# Mutating a nanobody against Elongin-B

Target, Elongin-B: MDVFLMIRRKKLTIFTDAKDTTTVLELKKMIEGILKVPPASQMLFNKDSQLMEDETTLAEYGLTSATAKAQCPAPIGLALRKDNGEFEALDLTPYSSPPDLPDVMKSQETNGQEQMDQH

Starting nanobody, numbered sequentially along the chain: QVQLVESGGGSVQAGGSLRLSCAASGNVSSIGMVGWFRQAPGKEREGVAALLRKVGYTYYADSVKGRFTVSLDNAKNTVYLQMNSLKPEDTALYYCAASLIGYLRGILRESLYDYWGQGTQVTVSA

Co-folded model of the target and the binder:
Amino acid sequence: MDVFLMIRRKKLTIFTDAKDTTTVLELKKMIEGILKVPPASQMLFNKDSQLMEDETTLAEYGLTSATAKAQCPAPIGLALRKDNGEFEALDLTPYSSPPDLPDVMKSQETNGQEQMDQH
Amino acid sequence: QVQLVESGGGSVQAGGSLRLSCAASGNVSSIGMVGWFRQAPGKEREGVAALLRKVGYTYYADSVKGRFTVSLDNAKNTVYLQMNSLKPEDTALYYCAASLIGYLRGILRESLYDYWGQGTQVTVSA
């Protein structure tokens, strides 16, 4: 079954599709093709900030065609290793920002898609 | 189940170093993260350093960053806490803890850890 993903790293957003039987390692290899970063330098985590393990399928993390739709892709966080071998600092706050708001505020803030930022 | 045994505690003068060990046994392949916690007399237990086992991500409390290093020896199923430039305020009972699930948020929150060692005392004299 097809699942649709929104992979976020700071301001970077990658939209892609996969299968619910795709492993996390296979997803890291797809990301390697885009970002030129090897899987060993990638860390993926779900909306609950749980580390996604290489040998586990997307379906085992609850990513299904019902929860990961083309019009509403499932978010997956990404962190990369720095040149010193340690992973970059994580800003976990945006993934859990409270929903708020009134339609009055929408025109100033809510775009449907995040973009890459300096961090 | 997972069992954890700390060792390496002791007394040292300020500016000194110690290395704590946390030997894990039982179902160790299921461990997602290991954390070090400490409790000084009269204080609440606090997270010090932690490691996500499957990827090697490490995180440190601000009070120890740059002085303490957590590491893993997979062959020995042992997690280490190297403590350098020790200060009297580092005096505490140090605990090793593990969870089967690796969490990035709250990696230093003791409530996310289900398995605990007995603790090893570290005393830093002025």

All structures and effects on binding were predicted by computer rather than measured.

## Trial 1: Y57W and L104Q

The nanobody mutations Y57W in CDR2 and L104Q in CDR3 were computed to be unfavorable against the starting design, the initial reference. Y57 had rested against target M43 and F87. L104 had contacted target M43, F45 and L90 and formed a backbone hydrogen bond with S49. The variant could not be placed reliably, but a polar glutamine plausibly suited this hydrophobic patch poorly, and tryptophan may have crowded it.

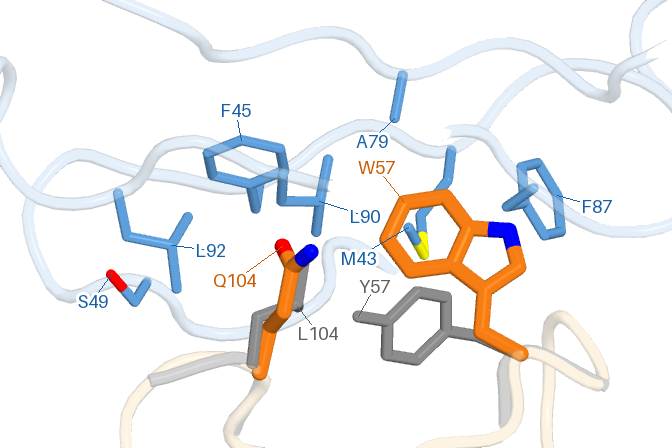
Y57W and L104Q overlaid on the reference pose near target M43, F45 and F87, with old side chains gray, new ones orange and target residues blue. Dashes in these pictures mark polar contacts in a single prediction; the discussion ignores those that don't recur across predictions.

## Trial 2: K54Y and Y57F

Combining K54Y and Y57F in CDR2 gave a variant that underperformed in silico. K54 had formed salt bridges with target E53 and E55, which a neutral tyrosine could not reproduce, while Y57F removed only a hydroxyl. Losing the charge was a plausible cause, although the new binding geometry was uncertain and the mutations were not separated.

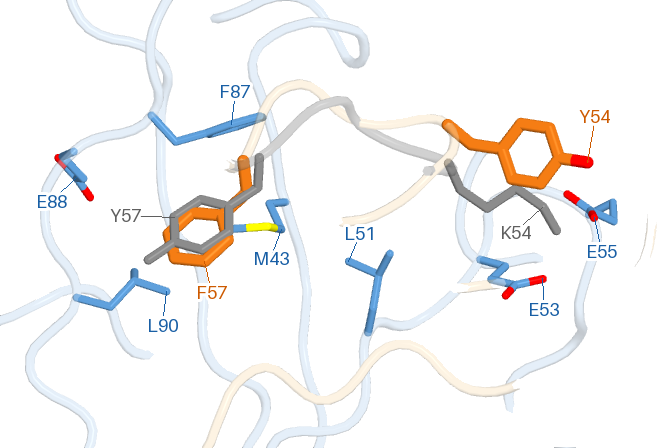
K54Y and Y57F superimposed on the reference pose, with target E53, E55, M43 and F87.

## Trial 3: Y103F and R105N

The CDR3 pair Y103F and R105N was computed to be unfavorable. Y103 had lain against target Q50, and R105 had hydrogen-bonded to the backbone of target L92. The shorter asparagine may have failed to reach that backbone, but no dependable structure emerged to confirm this.

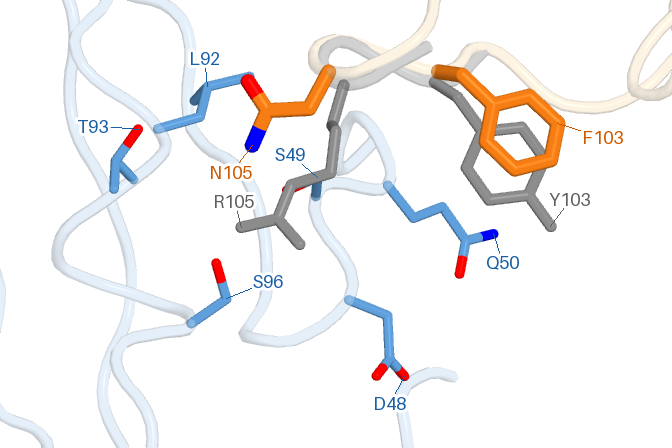
Y103F and R105N laid onto the reference pose beside target Q50 and L92.

## Trial 4: G102W, Y103D, L104I and R105A

A CDR3 carrying G102W, Y103D, L104I and R105A underperformed the reference in silico. The original segment had been held by backbone hydrogen bonds from G102 to target L51 and from L104 to target S49. A bulky tryptophan and a β-branched isoleucine could have distorted this pairing, while alanine could not supply the side-chain hydrogen bond of R105. The variant's placement was unresolved, and no single mutation could be blamed.

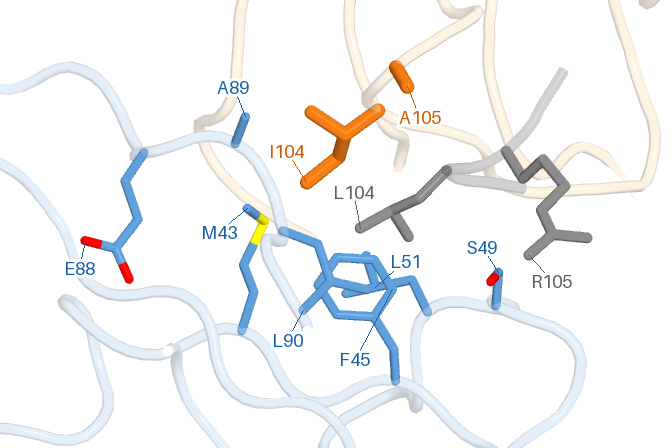
L104I and R105A with target M43, F45, S49 and L90.

## Trial 5: G32R and K54S

With G32R in CDR1 and K54S in CDR2, the nanobody outperformed the reference in silico. G32 had made no persistent contact, whereas R32 lay against target E53 and formed a salt bridge with it. S54 gave up the lysine's salt bridges to target E53 and E55 but hydrogen-bonded to E53. Binder L104 also gained contact with target S49.

The acidic E53 thus had a positive partner from one loop and a small polar partner from another, which may explain the gain. Both mutations were carried forward in the new reference.

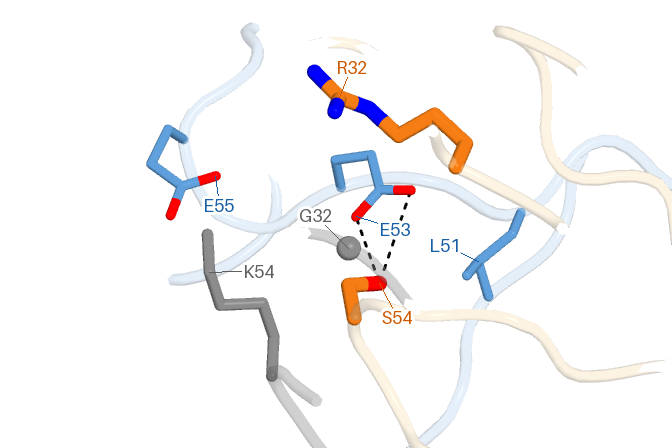
G32R and K54S near target L51, E53 and E55.

## Trial 6: Y103D and L104M

Together, Y103D and L104M were computed to be strongly unfavorable. In the reference, L104 sat among target M43, F45, S49, L51, L90 and L92, and Y103 lay against target Q50. Methionine kept the hydrophobic character but changed the shape, and aspartate replaced an aromatic ring with a negative charge. Either could have loosened the fit, though the new contacts could not be established.

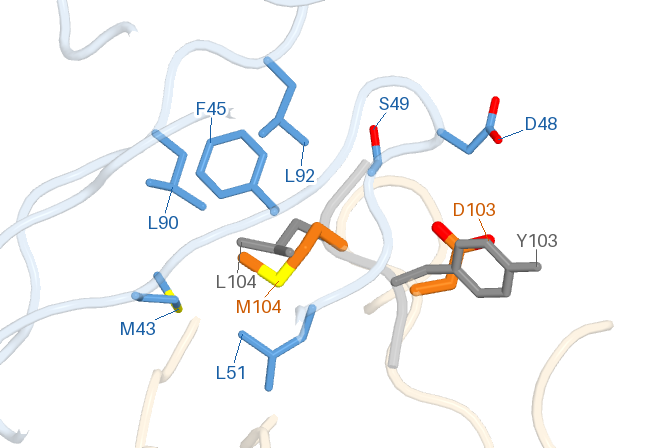
Y103D and L104M with target F45, D48, S49 and L90.

## Trial 7: R105Y and G106T

The CDR3 variant with R105Y and G106T underperformed by a wide margin in silico. R105 had hydrogen-bonded to the backbone of target L92 and touched P94, while G106 had no lasting contact. No reliable arrangement was found for the variant. Tyrosine may have been a poor substitute for arginine's flexible hydrogen-bond donor, or threonine may have restricted the loop.

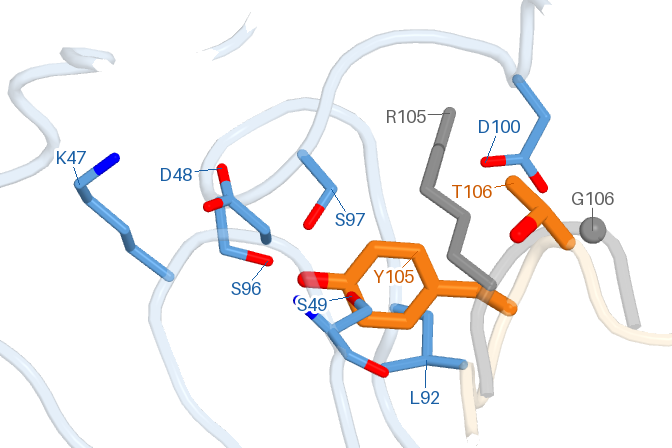
R105Y and G106T overlaid on the reference pose near target S49, L92 and S96.

## Trial 8: Y57E and S111A

Pairing Y57E with the CDR3 mutation S111A was computed to be highly unfavorable. Y57 had contacted target M43, F87 and L90, whereas S111 had no regular partner on the target. The cost of burying a carboxylate among nonpolar side chains offered the likelier explanation, although the complex was too uncertain to show it.

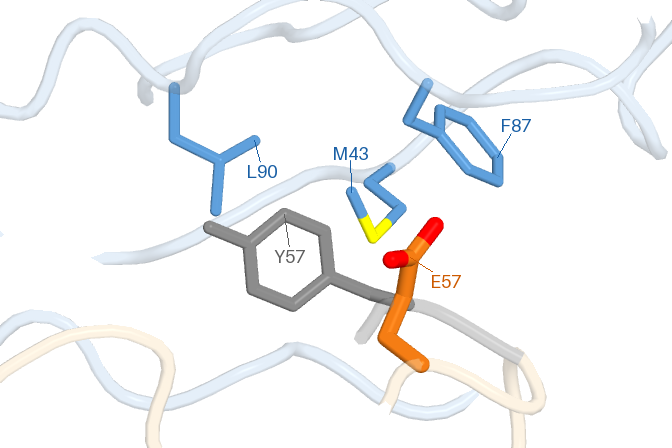
Y57E beside target M43, F87 and L90.

## Trial 9: R32H and G102F

The nanobody bearing R32H and G102F greatly underperformed in silico. Histidine, mostly uncharged at neutral pH, was unlikely to maintain the salt bridge from R32 to target E53. Phenylalanine added a large ring where G102 had paired with the backbone of target L51. Without a settled pose, lost charge and crowding both remained possible causes.

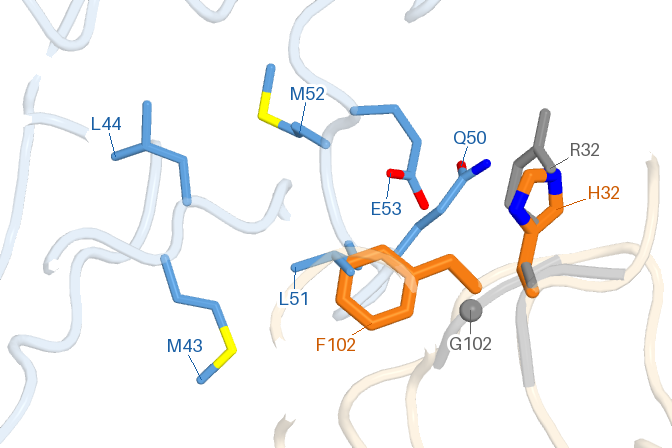
R32H and G102F superimposed on the reference pose, with target Q50, L51 and E53.

## Trial 10: Y57F and R109S

Y57F in CDR2 and R109S in CDR3 were computed to be strongly favorable as a pair. F57 kept the contacts with target M43 and F87 and exchanged L90 for L92. R109 had made no stable contact, and S109 only grazed target P94. The nanobody also shifted: its Y59 met target L92, its R105 gained hydrogen bonds to target S49 and the T93 backbone, and its L104 lost some contact with S49 while keeping the backbone bond.

Removing the hydroxyl may have suited the nonpolar patch, and removing the large arginine may have let CDR3 settle differently. Y57F had also appeared in the unfavorable trial 2, so it could not be credited alone. Both mutations entered the reference.

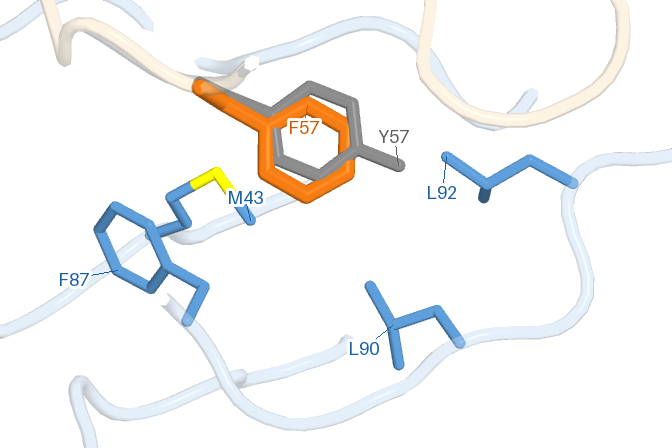
Y57F among target M43, F87, L90 and L92.

## Trial 11: R32K, S54R, L104W and G106F

The combination of R32K, S54R, L104W and G106F underperformed severely in silico. Binder R32 and S54 had both engaged target E53, L104 had contacted target M43, F45 and L51, and G106 now shared a backbone hydrogen bond with target L92. Large aromatic groups could have overfilled the space beneath CDR3, but the variant had no trustworthy pose, and the changes around E53 may also have mattered.

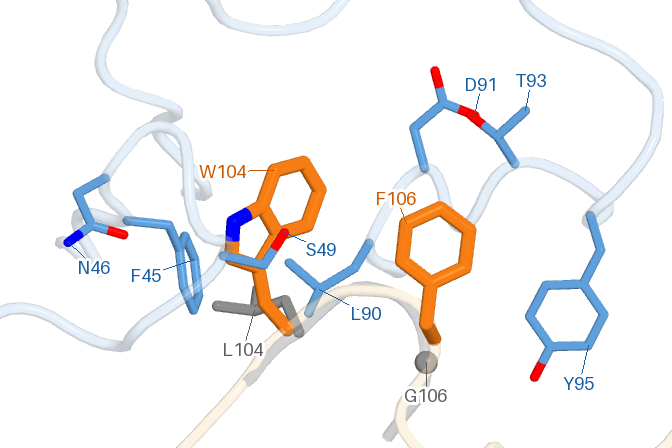
L104W and G106F with target F45, S49, L90 and T93.

## Trial 12: F57S and Y59I

In CDR2, F57S with Y59I was computed to be very unfavorable. F57 had covered target M43, F87 and L92, and Y59 had also leaned on L92. Removing both rings probably stripped away much of this hydrophobic contact, since serine in particular is small and polar. The resulting interface could not be defined.

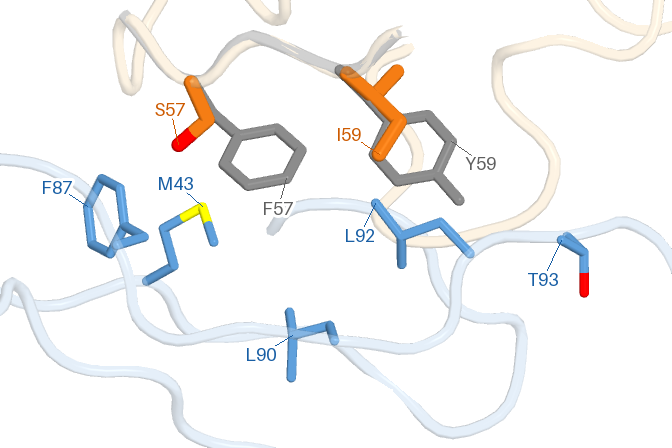
F57S and Y59I laid onto the reference pose near target M43, F87 and L92.

## Trial 13: L52F and R105L

Introducing L52F in CDR2 and R105L in CDR3 made the design underperform heavily in silico. L52 had touched target L51, and F52 reached M43 and F45 as well. However, R105 had hydrogen-bonded to target S49 and the backbones of D91 and T93 while lying along L92, T93 and Y95, and L105 merely brushed S49 and L92.

Binder Y59 lost target L92, and binder L104 lost target M43 and L51, although R32 regained its salt bridge to target E53. The loss of the R105 network was the likeliest cause, as a leucine side chain cannot donate hydrogen bonds.

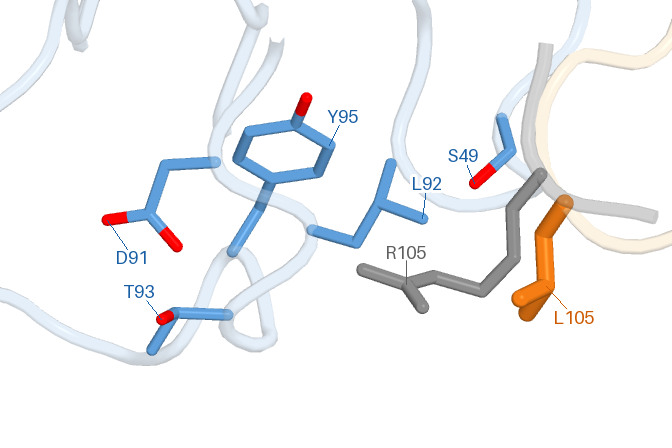
R105L beside target S49, D91, L92, T93 and Y95.

## Trial 14: Y59A, G102N, G106I and I107L

Y59A, G102N, G106I and I107L were jointly computed to be highly unfavorable. Y59 had contacted target L92, which binder I107 touched only lightly. G102 and G106 had made backbone hydrogen bonds with target L51 and L92, respectively. Larger residues might have disrupted these close approaches, and alanine removed a ring, but the variant's uncertain placement left the cause open.

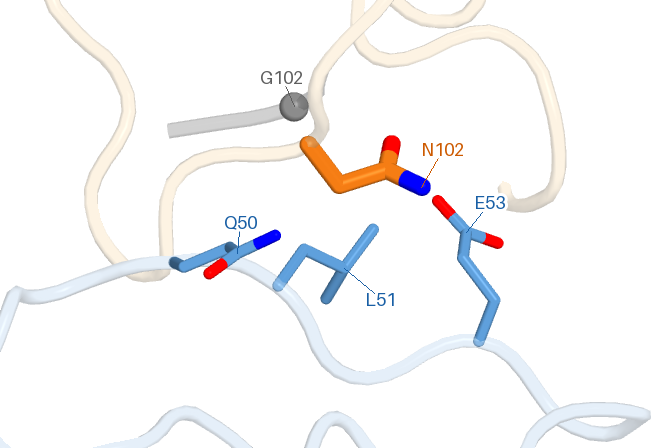
G102N overlaid on the reference pose, with target Q50, L51 and E53.

## Trial 15: V55T and R105L

The variant combining V55T in CDR2 with R105L greatly underperformed the reference in silico. V55 had nestled against target M43, L51 and F87, with a backbone hydrogen bond to R81. Threonine kept a similar shape but brought a hydroxyl to that nonpolar site. No clear pose emerged, though another large decline with R105L strengthened the inference that the arginine mattered.

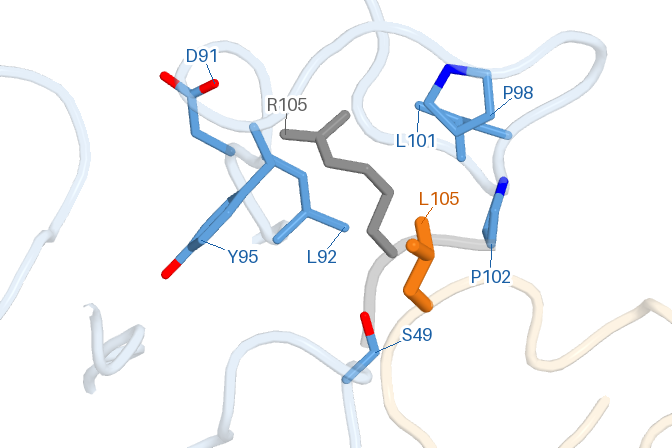
R105L with target S49, D91, L92 and Y95.

## Trial 16: Y59W and L104R

The pair Y59W and L104R was computed to be strongly unfavorable. Arginine introduced a charge where L104 had met target M43, F45 and L51, and tryptophan enlarged the ring beside target L92. The new contacts were indeterminate, but a penalty for burying the charge was plausible. Since variants with other hydrophobic residues at 104 had also underperformed, leucine's shape may have mattered too.

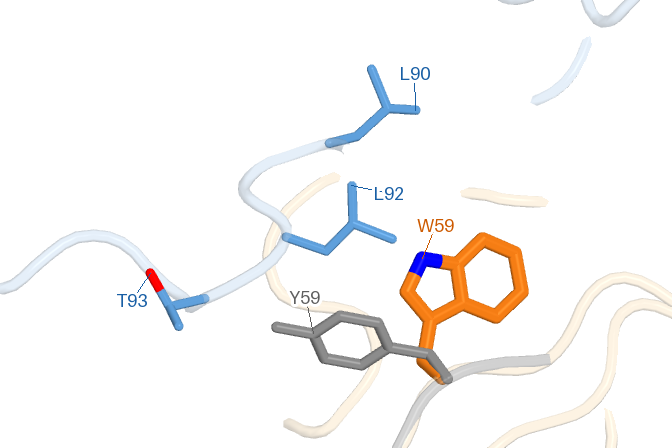
Y59W superimposed on the reference pose near target L90, L92 and T93.

## Trial 17: L52F, R53K, S99G and G102A

With L52F and R53K in CDR2 and S99G and G102A in CDR3, the nanobody outperformed the reference in silico. F52 extended the leucine's contact with target L51 to M43 and F45. A102 preserved the backbone hydrogen bond with target L51 and added nonpolar contact with it. Binder positions 53 and 99 made no consistent contact before or after, so contacts did not explain any contribution from them.

As the pose shifted, binder R105 reached target P99, Y59 left target L92, and L104 left target M43 and L51. Fuller coverage of the hydrophobic patch may have produced the gain, although no mutation was isolated. F52 had made the same contacts in trial 13, again suggesting that R105L had been the liability there. All four mutations were retained.

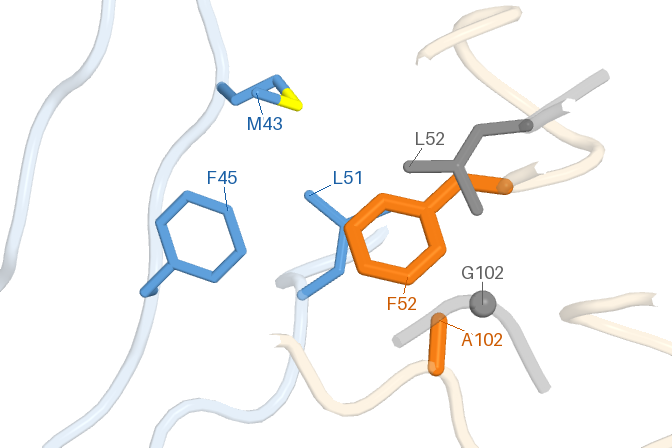
L52F and G102A against target M43, F45 and L51.

## The final design

The design from trial 17 was the best overall and far outperformed the start in silico, with a confidently predicted interface. It carried G32R, L52F, R53K, K54S, Y57F, S99G, G102A and R109S.

Final sequence: QVQLVESGGGSVQAGGSLRLSCAASGNVSSIRMVGWFRQAPGKEREGVAALFKSVGFTYYADSVKGRFTVSLDNAKNTVYLQMNSLKPEDTALYYCAAGLIAYLRGILSESLYDYWGQGTQVTVSA

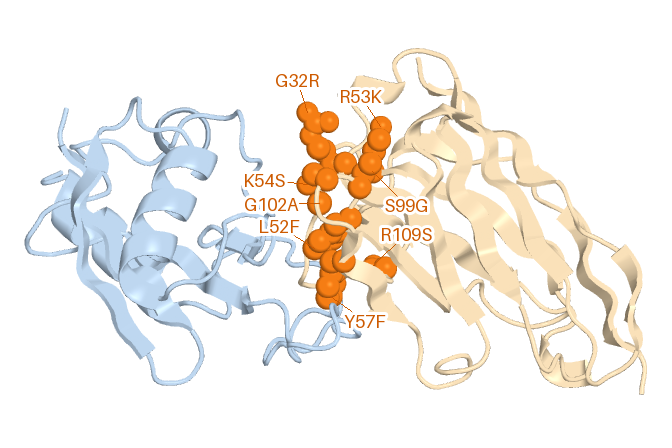
The whole final complex, with the target pale blue, the binder pale orange and side chains that differ from the start as orange spheres.

## What the predictions favored against Elongin-B

Because mutations came in groups, preferences at single positions remained inferences. The predictions favored hydrophobic coverage of target M43, F45, L51, F87 and L90, supplied by binder F52, V55, F57 and L104. Beside this patch, binder A102 and L104 paired with the backbones of target L51 and S49, while binder I101 and Y103 lay against target Q50.

At the edges, the predictions favored a positive residue and a small hydrogen-bonding residue, binder R32 and S54, near target E53. They also favored keeping binder R105, although its partners changed with the pose and it ended near the like-charged target K106. A small binder S109 joined L108 and L112 along target Y95 and P98, and binder Y59 met target P94.

The changes to avoid, according to the predictions, were charged or nonaromatic polar side chains at binder positions 55 and 57, anything larger than alanine at 102, and the tested replacements of Y59, Y103, L104, R105 and G106.